# Substitutions in a nanobody against a bacterial response regulator

The target is a bacterial response regulator, possibly a single domain of it: MSSNKGVVFVVDDDPGMLRSIGRILRQFGYGSLLFPTASAFENHADFDDVICVLLDINLGDGSGIEVRRRLKLAGNNVPVIYMTGNDSPLIRETALQSGCLAYLVKPFSAKLLIEPIERRSSTQTGYPP

The starting nanobody, numbered sequentially along its chain, is: QVQLQESGGGLVQPGGSLRLSCAASGLDVGNAIGSWYRQAPGKERELVATTSSSLPSSQYADSVKGRFTISRDNAKNTVSLQMNSLKPEDTAVYYCNLGTPGSNAILFYWGQGTQVTVSS

Structure prediction before any mutation:
Amino acid sequence: MSSNKGVVFVVDDDPGMLRSIGRILRQFGYGSLLFPTASAFENHADFDDVICVLLDINLGDGSGIEVRRRLKLAGNNVPVIYMTGNDSPLIRETALQSGCLAYLVKPFSAKLLIEPIERRSSTQTGYPP
Amino acid sequence: QVQLQESGGGLVQPGGSLRLSCAASGLDVGNAIGSWYRQAPGKERELVATTSSSLPSSQYADSVKGRFTISRDNAKNTVSLQMNSLKPEDTAVYYCNLGTPGSNAILFYWGQGTQVTVSS
């Protein structure tokens, strides 16, 4: 079951979204771990070989922006792709300050999801470490 | 395909100036969110400056306010960072970051980085 392209972590409190994203990632040759809550994600210890985290801003037990801040405080600089069903100028500005690979507004196409993941998984195009 | 080419880094004495430039192809800088980030050895990457057509003014990290100016040149399709009154603590790799708004996404593209070294 290992993927040659790497693993993406997905954090979203919508089970249908988790299943749909997991299926898209597998279709494009990526592995995934799916987390239905911020708590489940933050208790996970192993980030080796993770390409990026796809992180919902509005989680049932917290904010994806705050989750990202706690990861950075703990020294974890894993790249993030944000997703949201509630786009606003304030939320967008706050999410973008931390620097991310993409900011996706639900509903989004598989192409919009996969493009930033593929660019990150390639070390040949000048992406920062 | 989107490509970013950073230039303008180098070695400069304290108090000197440099101008970083980020030339883009495959995207329109005029509609993009333009940012510069930097990362010093052993430190986390930090946002230095950002500009966007949706903001009333450019935004800067406190450590660079009054010394650095971000700008866009739509005719040349570039984003630039004018860095004045440089200090040793400005030593870092500087990265151009361009975000392209779409209907349901903003995709971010990162340059490979350009080294700025401030040393006597």

All structures and outcomes here are predictions, untested by experiment.

1. The first trial changes S to A at position 53, in the nanobody's CDR2, and computed binding goes up. Neither the serine nor the alanine keeps up a contact with the target, so the contacts do not explain why removing the hydroxyl helps. The A53 design becomes the current lead.

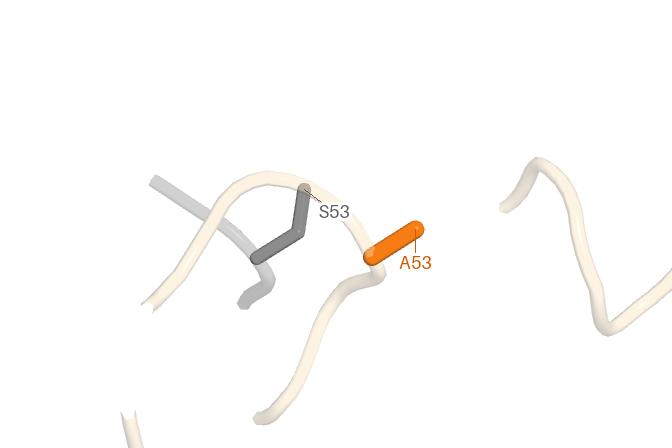
S to A at position 53, with no target residue near enough to draw; close-ups show the old side chain in gray, the new one in orange and target residues in blue. Here and below, any dashes link polar atoms that lie close in one sampled model; only those that persist from model to model count as bonds in the text.

2. Changing G to I at position 102, in CDR3, leaves predicted binding about level with the current lead. The glycine has no lasting contact, and the isoleucine only grazes L112 on a target helix. Nanobody A105 also comes to rest against target L104, but these additions are apparently too little to matter. The substitution is set aside.

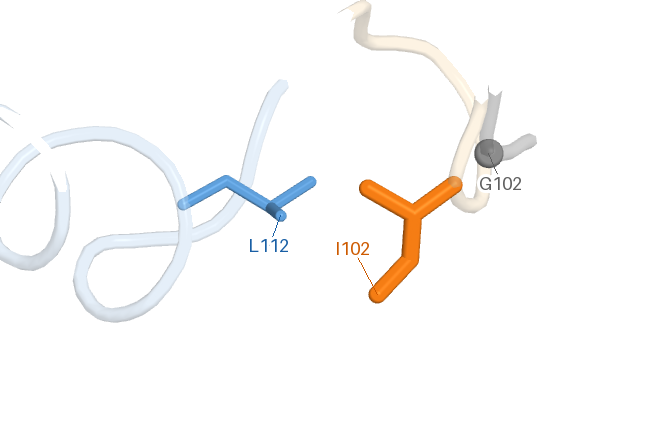
G to I at position 102, with target L112.

3. With N to I at position 104, in CDR3, the design falls far behind in the prediction. Both residues form a main-chain hydrogen bond with target V105, but only the asparagine also bonds to the backbone of target P107. A hydrocarbon side chain cannot replace an amide as a hydrogen-bond partner, which is the likely cause of the loss. N104 stays.

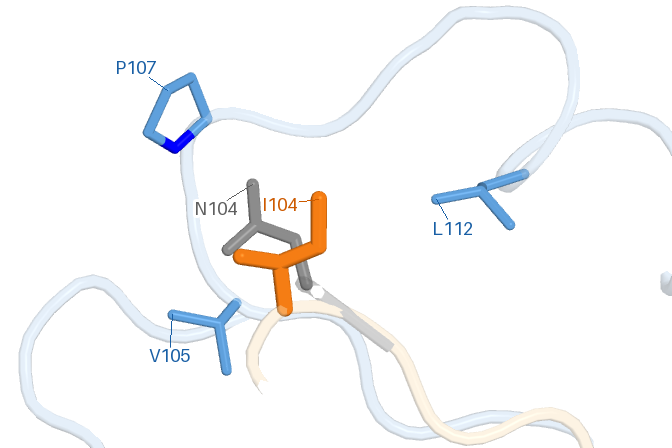
N to I at position 104, with target V105, P107 and L112.

4. Two CDR3 substitutions, T to L at position 100 and G to I at position 102, together outperform the current lead in silico. I102 now packs against target L112, a hydrophobic pairing that glycine cannot offer, and nanobody A105 again meets target L104. Position 100 has no persistent target contact as either threonine or leucine. Since I102 alone makes little difference in trial 2, L100 may help indirectly by shaping the loop, although its effect without I102 is untested. Both substitutions join A53 in the current lead.

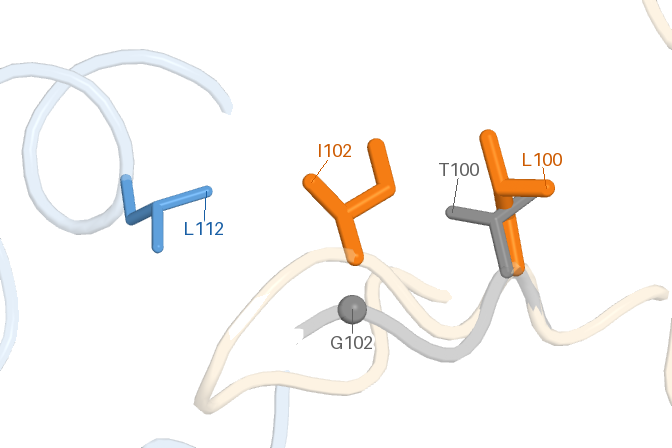
T to L at position 100 and G to I at position 102, with target L112.

5. Changing F to D at position 108 and Y to D at position 109, at the end of CDR3, brings a large predicted loss. In the current lead, F108 nestles against target L96, C100, L101 and A102, while its backbone hydrogen-bonds to target L101 and R119. Y109 lies against target R119 and hydrogen-bonds to target E115. The variant cannot be placed reliably on the target, so its contacts are unknown. Charged carboxylates would plausibly be unwelcome both on a nonpolar patch and near E115, but their separate effects cannot be judged. Both aromatic residues are retained.

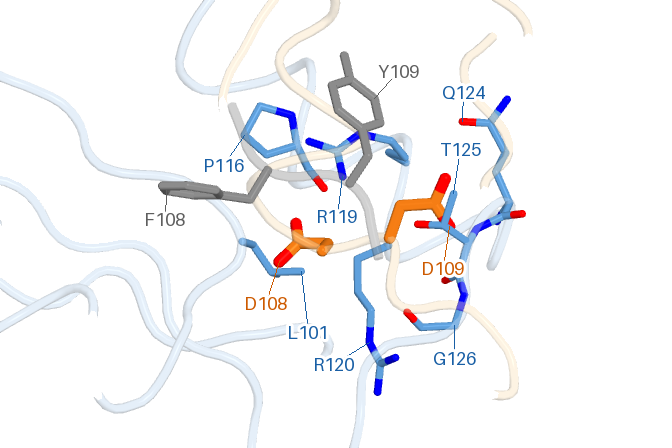
F to D at position 108 and Y to D at position 109, overlaid on the earlier design's pose, with target L101, P116, R119, R120, Q124, T125 and G126.

6. A variant with N to Y at position 104 and I to Y at position 106 is predicted to bind far worse. In the current lead, these CDR3 residues pair backbone to backbone with a target strand, N104 with V105 and I106 with Y103. N104 also rests on V105 and bonds to the backbone of target P107. With the tyrosines, no dependable binding arrangement emerges. Their large rings may be hard to fit along the paired strand, though either could be responsible. Neither is kept.

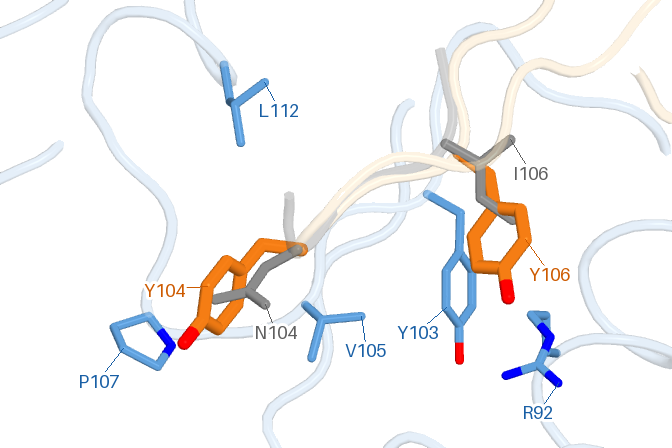
N to Y at position 104 and I to Y at position 106, with target R92, Y103, V105, P107 and L112.

7. After L to R at position 107, in CDR3, computed binding goes down. The leucine lies against E115 and P116 on a target helix. The arginine forms a salt bridge with E115 but gives up P116, and nanobody Y109 loses its own hydrogen bond to E115. Packing of I102 on target L112 and of N104 on target V105 also disappears, although I106 gains contact with target R92 and Y103. The new charge pair seems to be worth less than the interactions it displaces, and L107 remains.

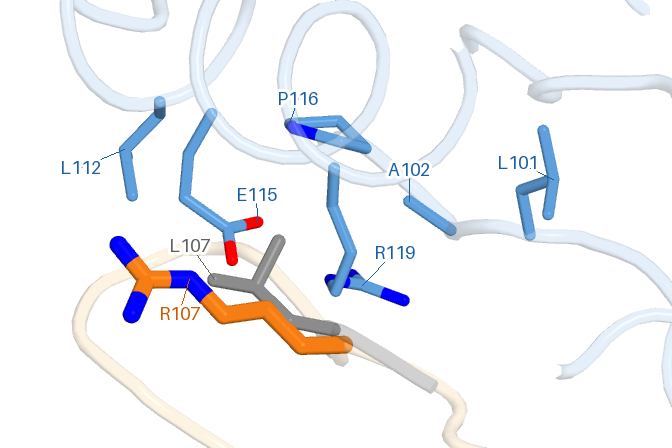
L to R at position 107, with target L101, A102, L112, E115, P116 and R119.

8. Combining I to M at position 106 with L to I at position 107 gives a design that underperforms in silico. M106 preserves the backbone bond to target Y103 and adds nothing new. I107 still reaches target P116 but no longer E115, and the bond from nanobody Y109 to E115 is again lost. Isoleucine branches closer to the backbone than leucine and may fit this helix less well, but the methionine could also contribute. The current lead is unchanged.

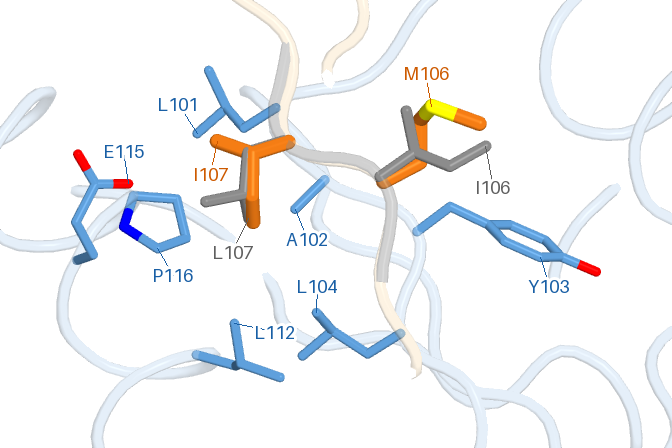
I to M at position 106 and L to I at position 107, with target L101, A102, Y103, L104, L112, E115 and P116.

9. Pairing I to P at position 102 with I to L at position 106 produces a predicted loss. The proline maintains contact with target L112, and the leucine keeps the backbone bond to target Y103 while adding packing against target R92 and Y103. However, nanobody A105 loses its contact with target L104. Proline's constrained backbone or leucine's different branching might shift the loop between them; the trial cannot distinguish the two. Both isoleucines stay.

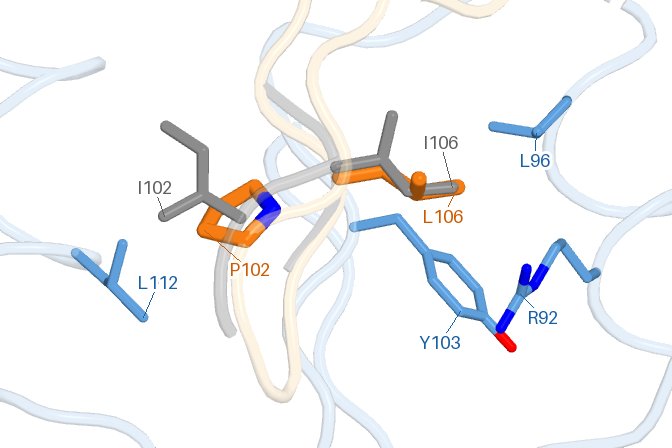
I to P at position 102 and I to L at position 106, with target R92, L96, Y103 and L112.

10. On its own, I to F at position 106 sends computed binding sharply down. The backbone bond to target Y103 survives, and the phenylalanine adds contacts with target R92 and Y103, so the contacts do not account for the result. One possibility is that isoleucine, as a β-branched residue, better supports the extended backbone needed for strand pairing. The phenylalanine is not carried forward.

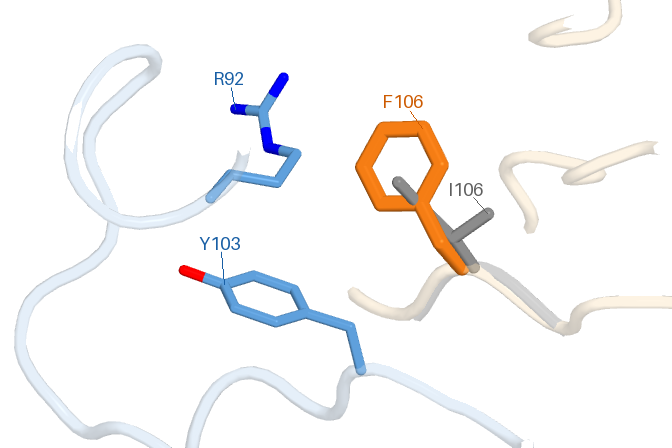
I to F at position 106, with target R92 and Y103.

11. Substituting I to S at position 106 leaves the design far behind the current lead in the prediction. Serine makes the same backbone bond to target Y103, so again the contacts offer no explanation. With both a larger aromatic and a smaller polar residue faring badly, a reasonable inference is that the position depends on isoleucine's combination of size, hydrophobicity and strand preference. I106 is retained.

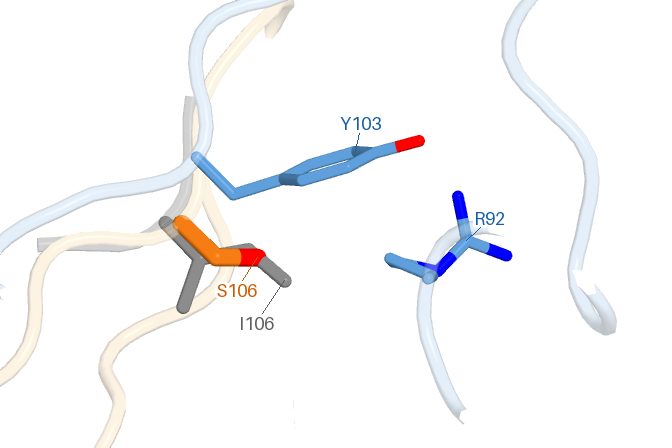
I to S at position 106, with target R92 and Y103.

12. The variant with F to M at position 108 is predicted to bind worse. Methionine preserves the backbone hydrogen bonds to target L101 and R119 and still covers target L96, C100 and L101, but it misses A102. Elsewhere, nanobody I102 loses its packing on target L112, while I106 picks up target R92 and Y103. A flexible nonpolar chain appears to fill this patch less completely than a broad, rigid ring. F108 stays.

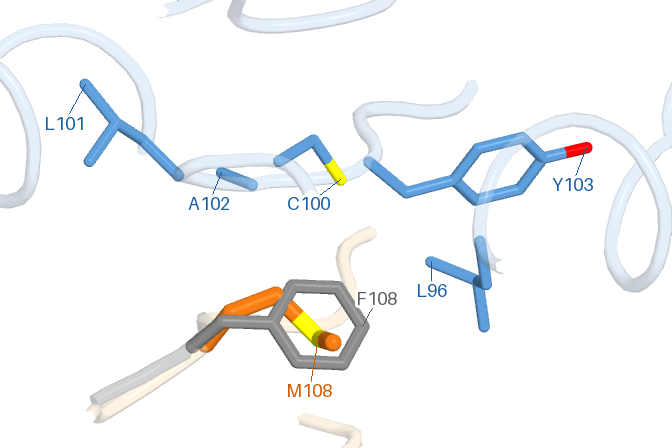
F to M at position 108, with target L96, C100, L101, A102 and Y103.

13. With F to S at position 108 and Y to L at position 109, the design underperforms in silico by a wide margin. S108 keeps the backbone pairing with target L101, touches C100 and L101, and adds a hydrogen bond to the C100 backbone, but it loses target L96, A102 and R119. L109 still leans on target R119 but has no hydroxyl to offer E115. Nanobody I106 gains target R92, L96 and Y103, while framework Y37 loses target G99. The result fits a need for aromatic residues here, without showing how the loss divides between them. Neither substitution is adopted.

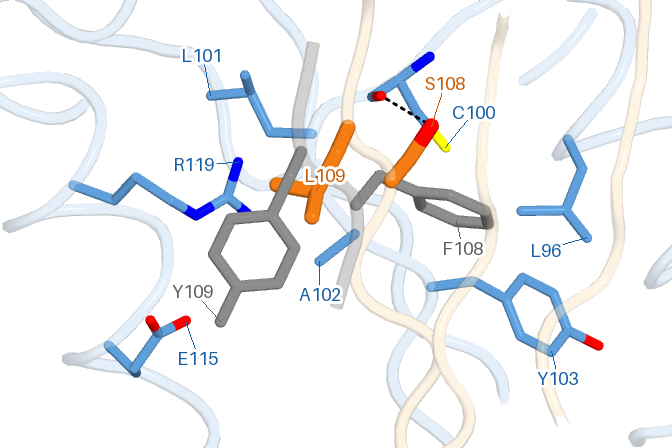
F to S at position 108 and Y to L at position 109, with target L96, C100, L101, A102, Y103, E115 and R119.

14. Changing S to E at position 103, in CDR3, yields a predicted gain. Where serine only brushes target L112, the longer glutamate packs against it, probably through its methylene groups; no salt bridge appears. Nanobody A105 loses contact with L112, while framework residues R45, Y95 and W110 all gain contact with target P129. The benefit may therefore come partly from a small resettling of the whole interface. E103 enters the current lead.

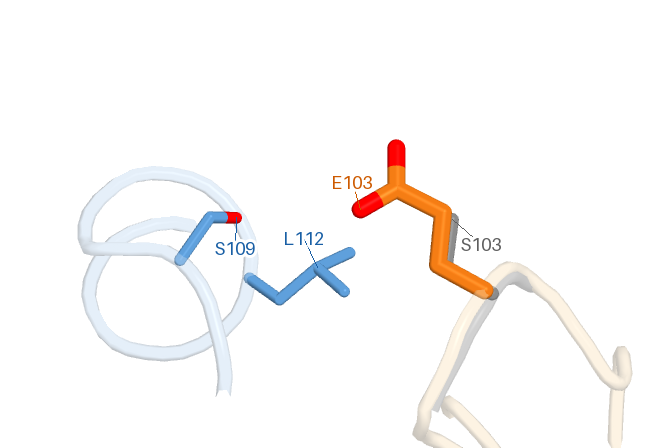
S to E at position 103, with target S109 and L112.

15. With E to L at position 103, computed binding drops steeply. Although more hydrophobic, the leucine makes only glancing contact with target L112. The framework loses contacts as well: Y37 with target S98, Y95 with target P129, and the backbone bond from L47 to target Q97. The position may suit an unbranched stem that can lie along L112 while its polar tip stays in water, as leucine cannot. E103 is kept.

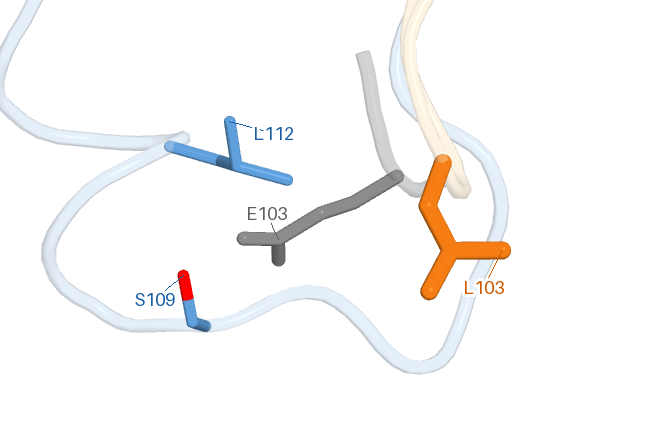
E to L at position 103, with target S109 and L112.

The best design overall comes from trial 14 and carries S to A at position 53, T to L at position 100, G to I at position 102 and S to E at position 103. It is predicted to bind far better than the starting nanobody, with a confidently modelled interface.

Its sequence is: QVQLQESGGGLVQPGGSLRLSCAASGLDVGNAIGSWYRQAPGKERELVATTSASLPSSQYADSVKGRFTISRDNAKNTVSLQMNSLKPEDTAVYYCNLGLPIENAILFYWGQGTQVTVSS

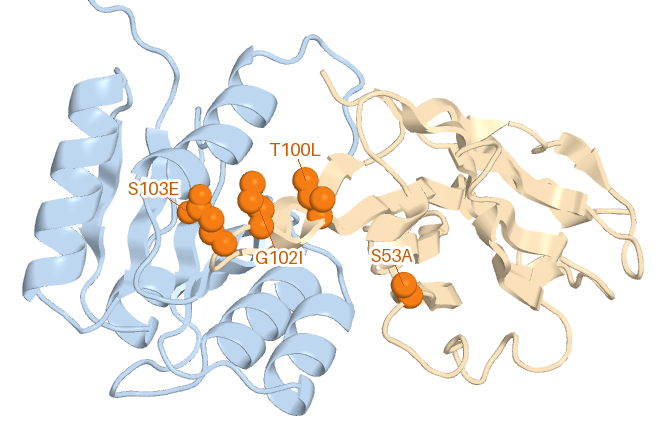
The final complex, with the target in pale blue, the nanobody in pale orange and the side chains that differ from the start as orange spheres.

Against this target, the predictions favor a CDR3 that pairs its backbone with target V105, Y103 and L101 through nanobody positions 104, 106 and 108. The preferred side chains are asparagine at 104 to bond to the target P107 backbone, isoleucine at 106, leucine at 107 against target P116, phenylalanine at 108 across the patch around target L96 and A102, and tyrosine at 109 to engage target E115 and R119. Earlier in the loop, they favor glutamate at 103 beside target L112, and L100 together with I102. Framework residues Y37, E44, R45, L47, Y95 and W110 complete the modelled interface, though no trial varies them.

The predictions disfavor isoleucine at 104, leucine at 103, arginine at 107, and replacement of the aromatic pair at 108 and 109 with smaller or acidic residues. Every variant that replaces I106 also comes out behind, including those that gain packing there, so an added contact alone is a poor guide to a predicted gain.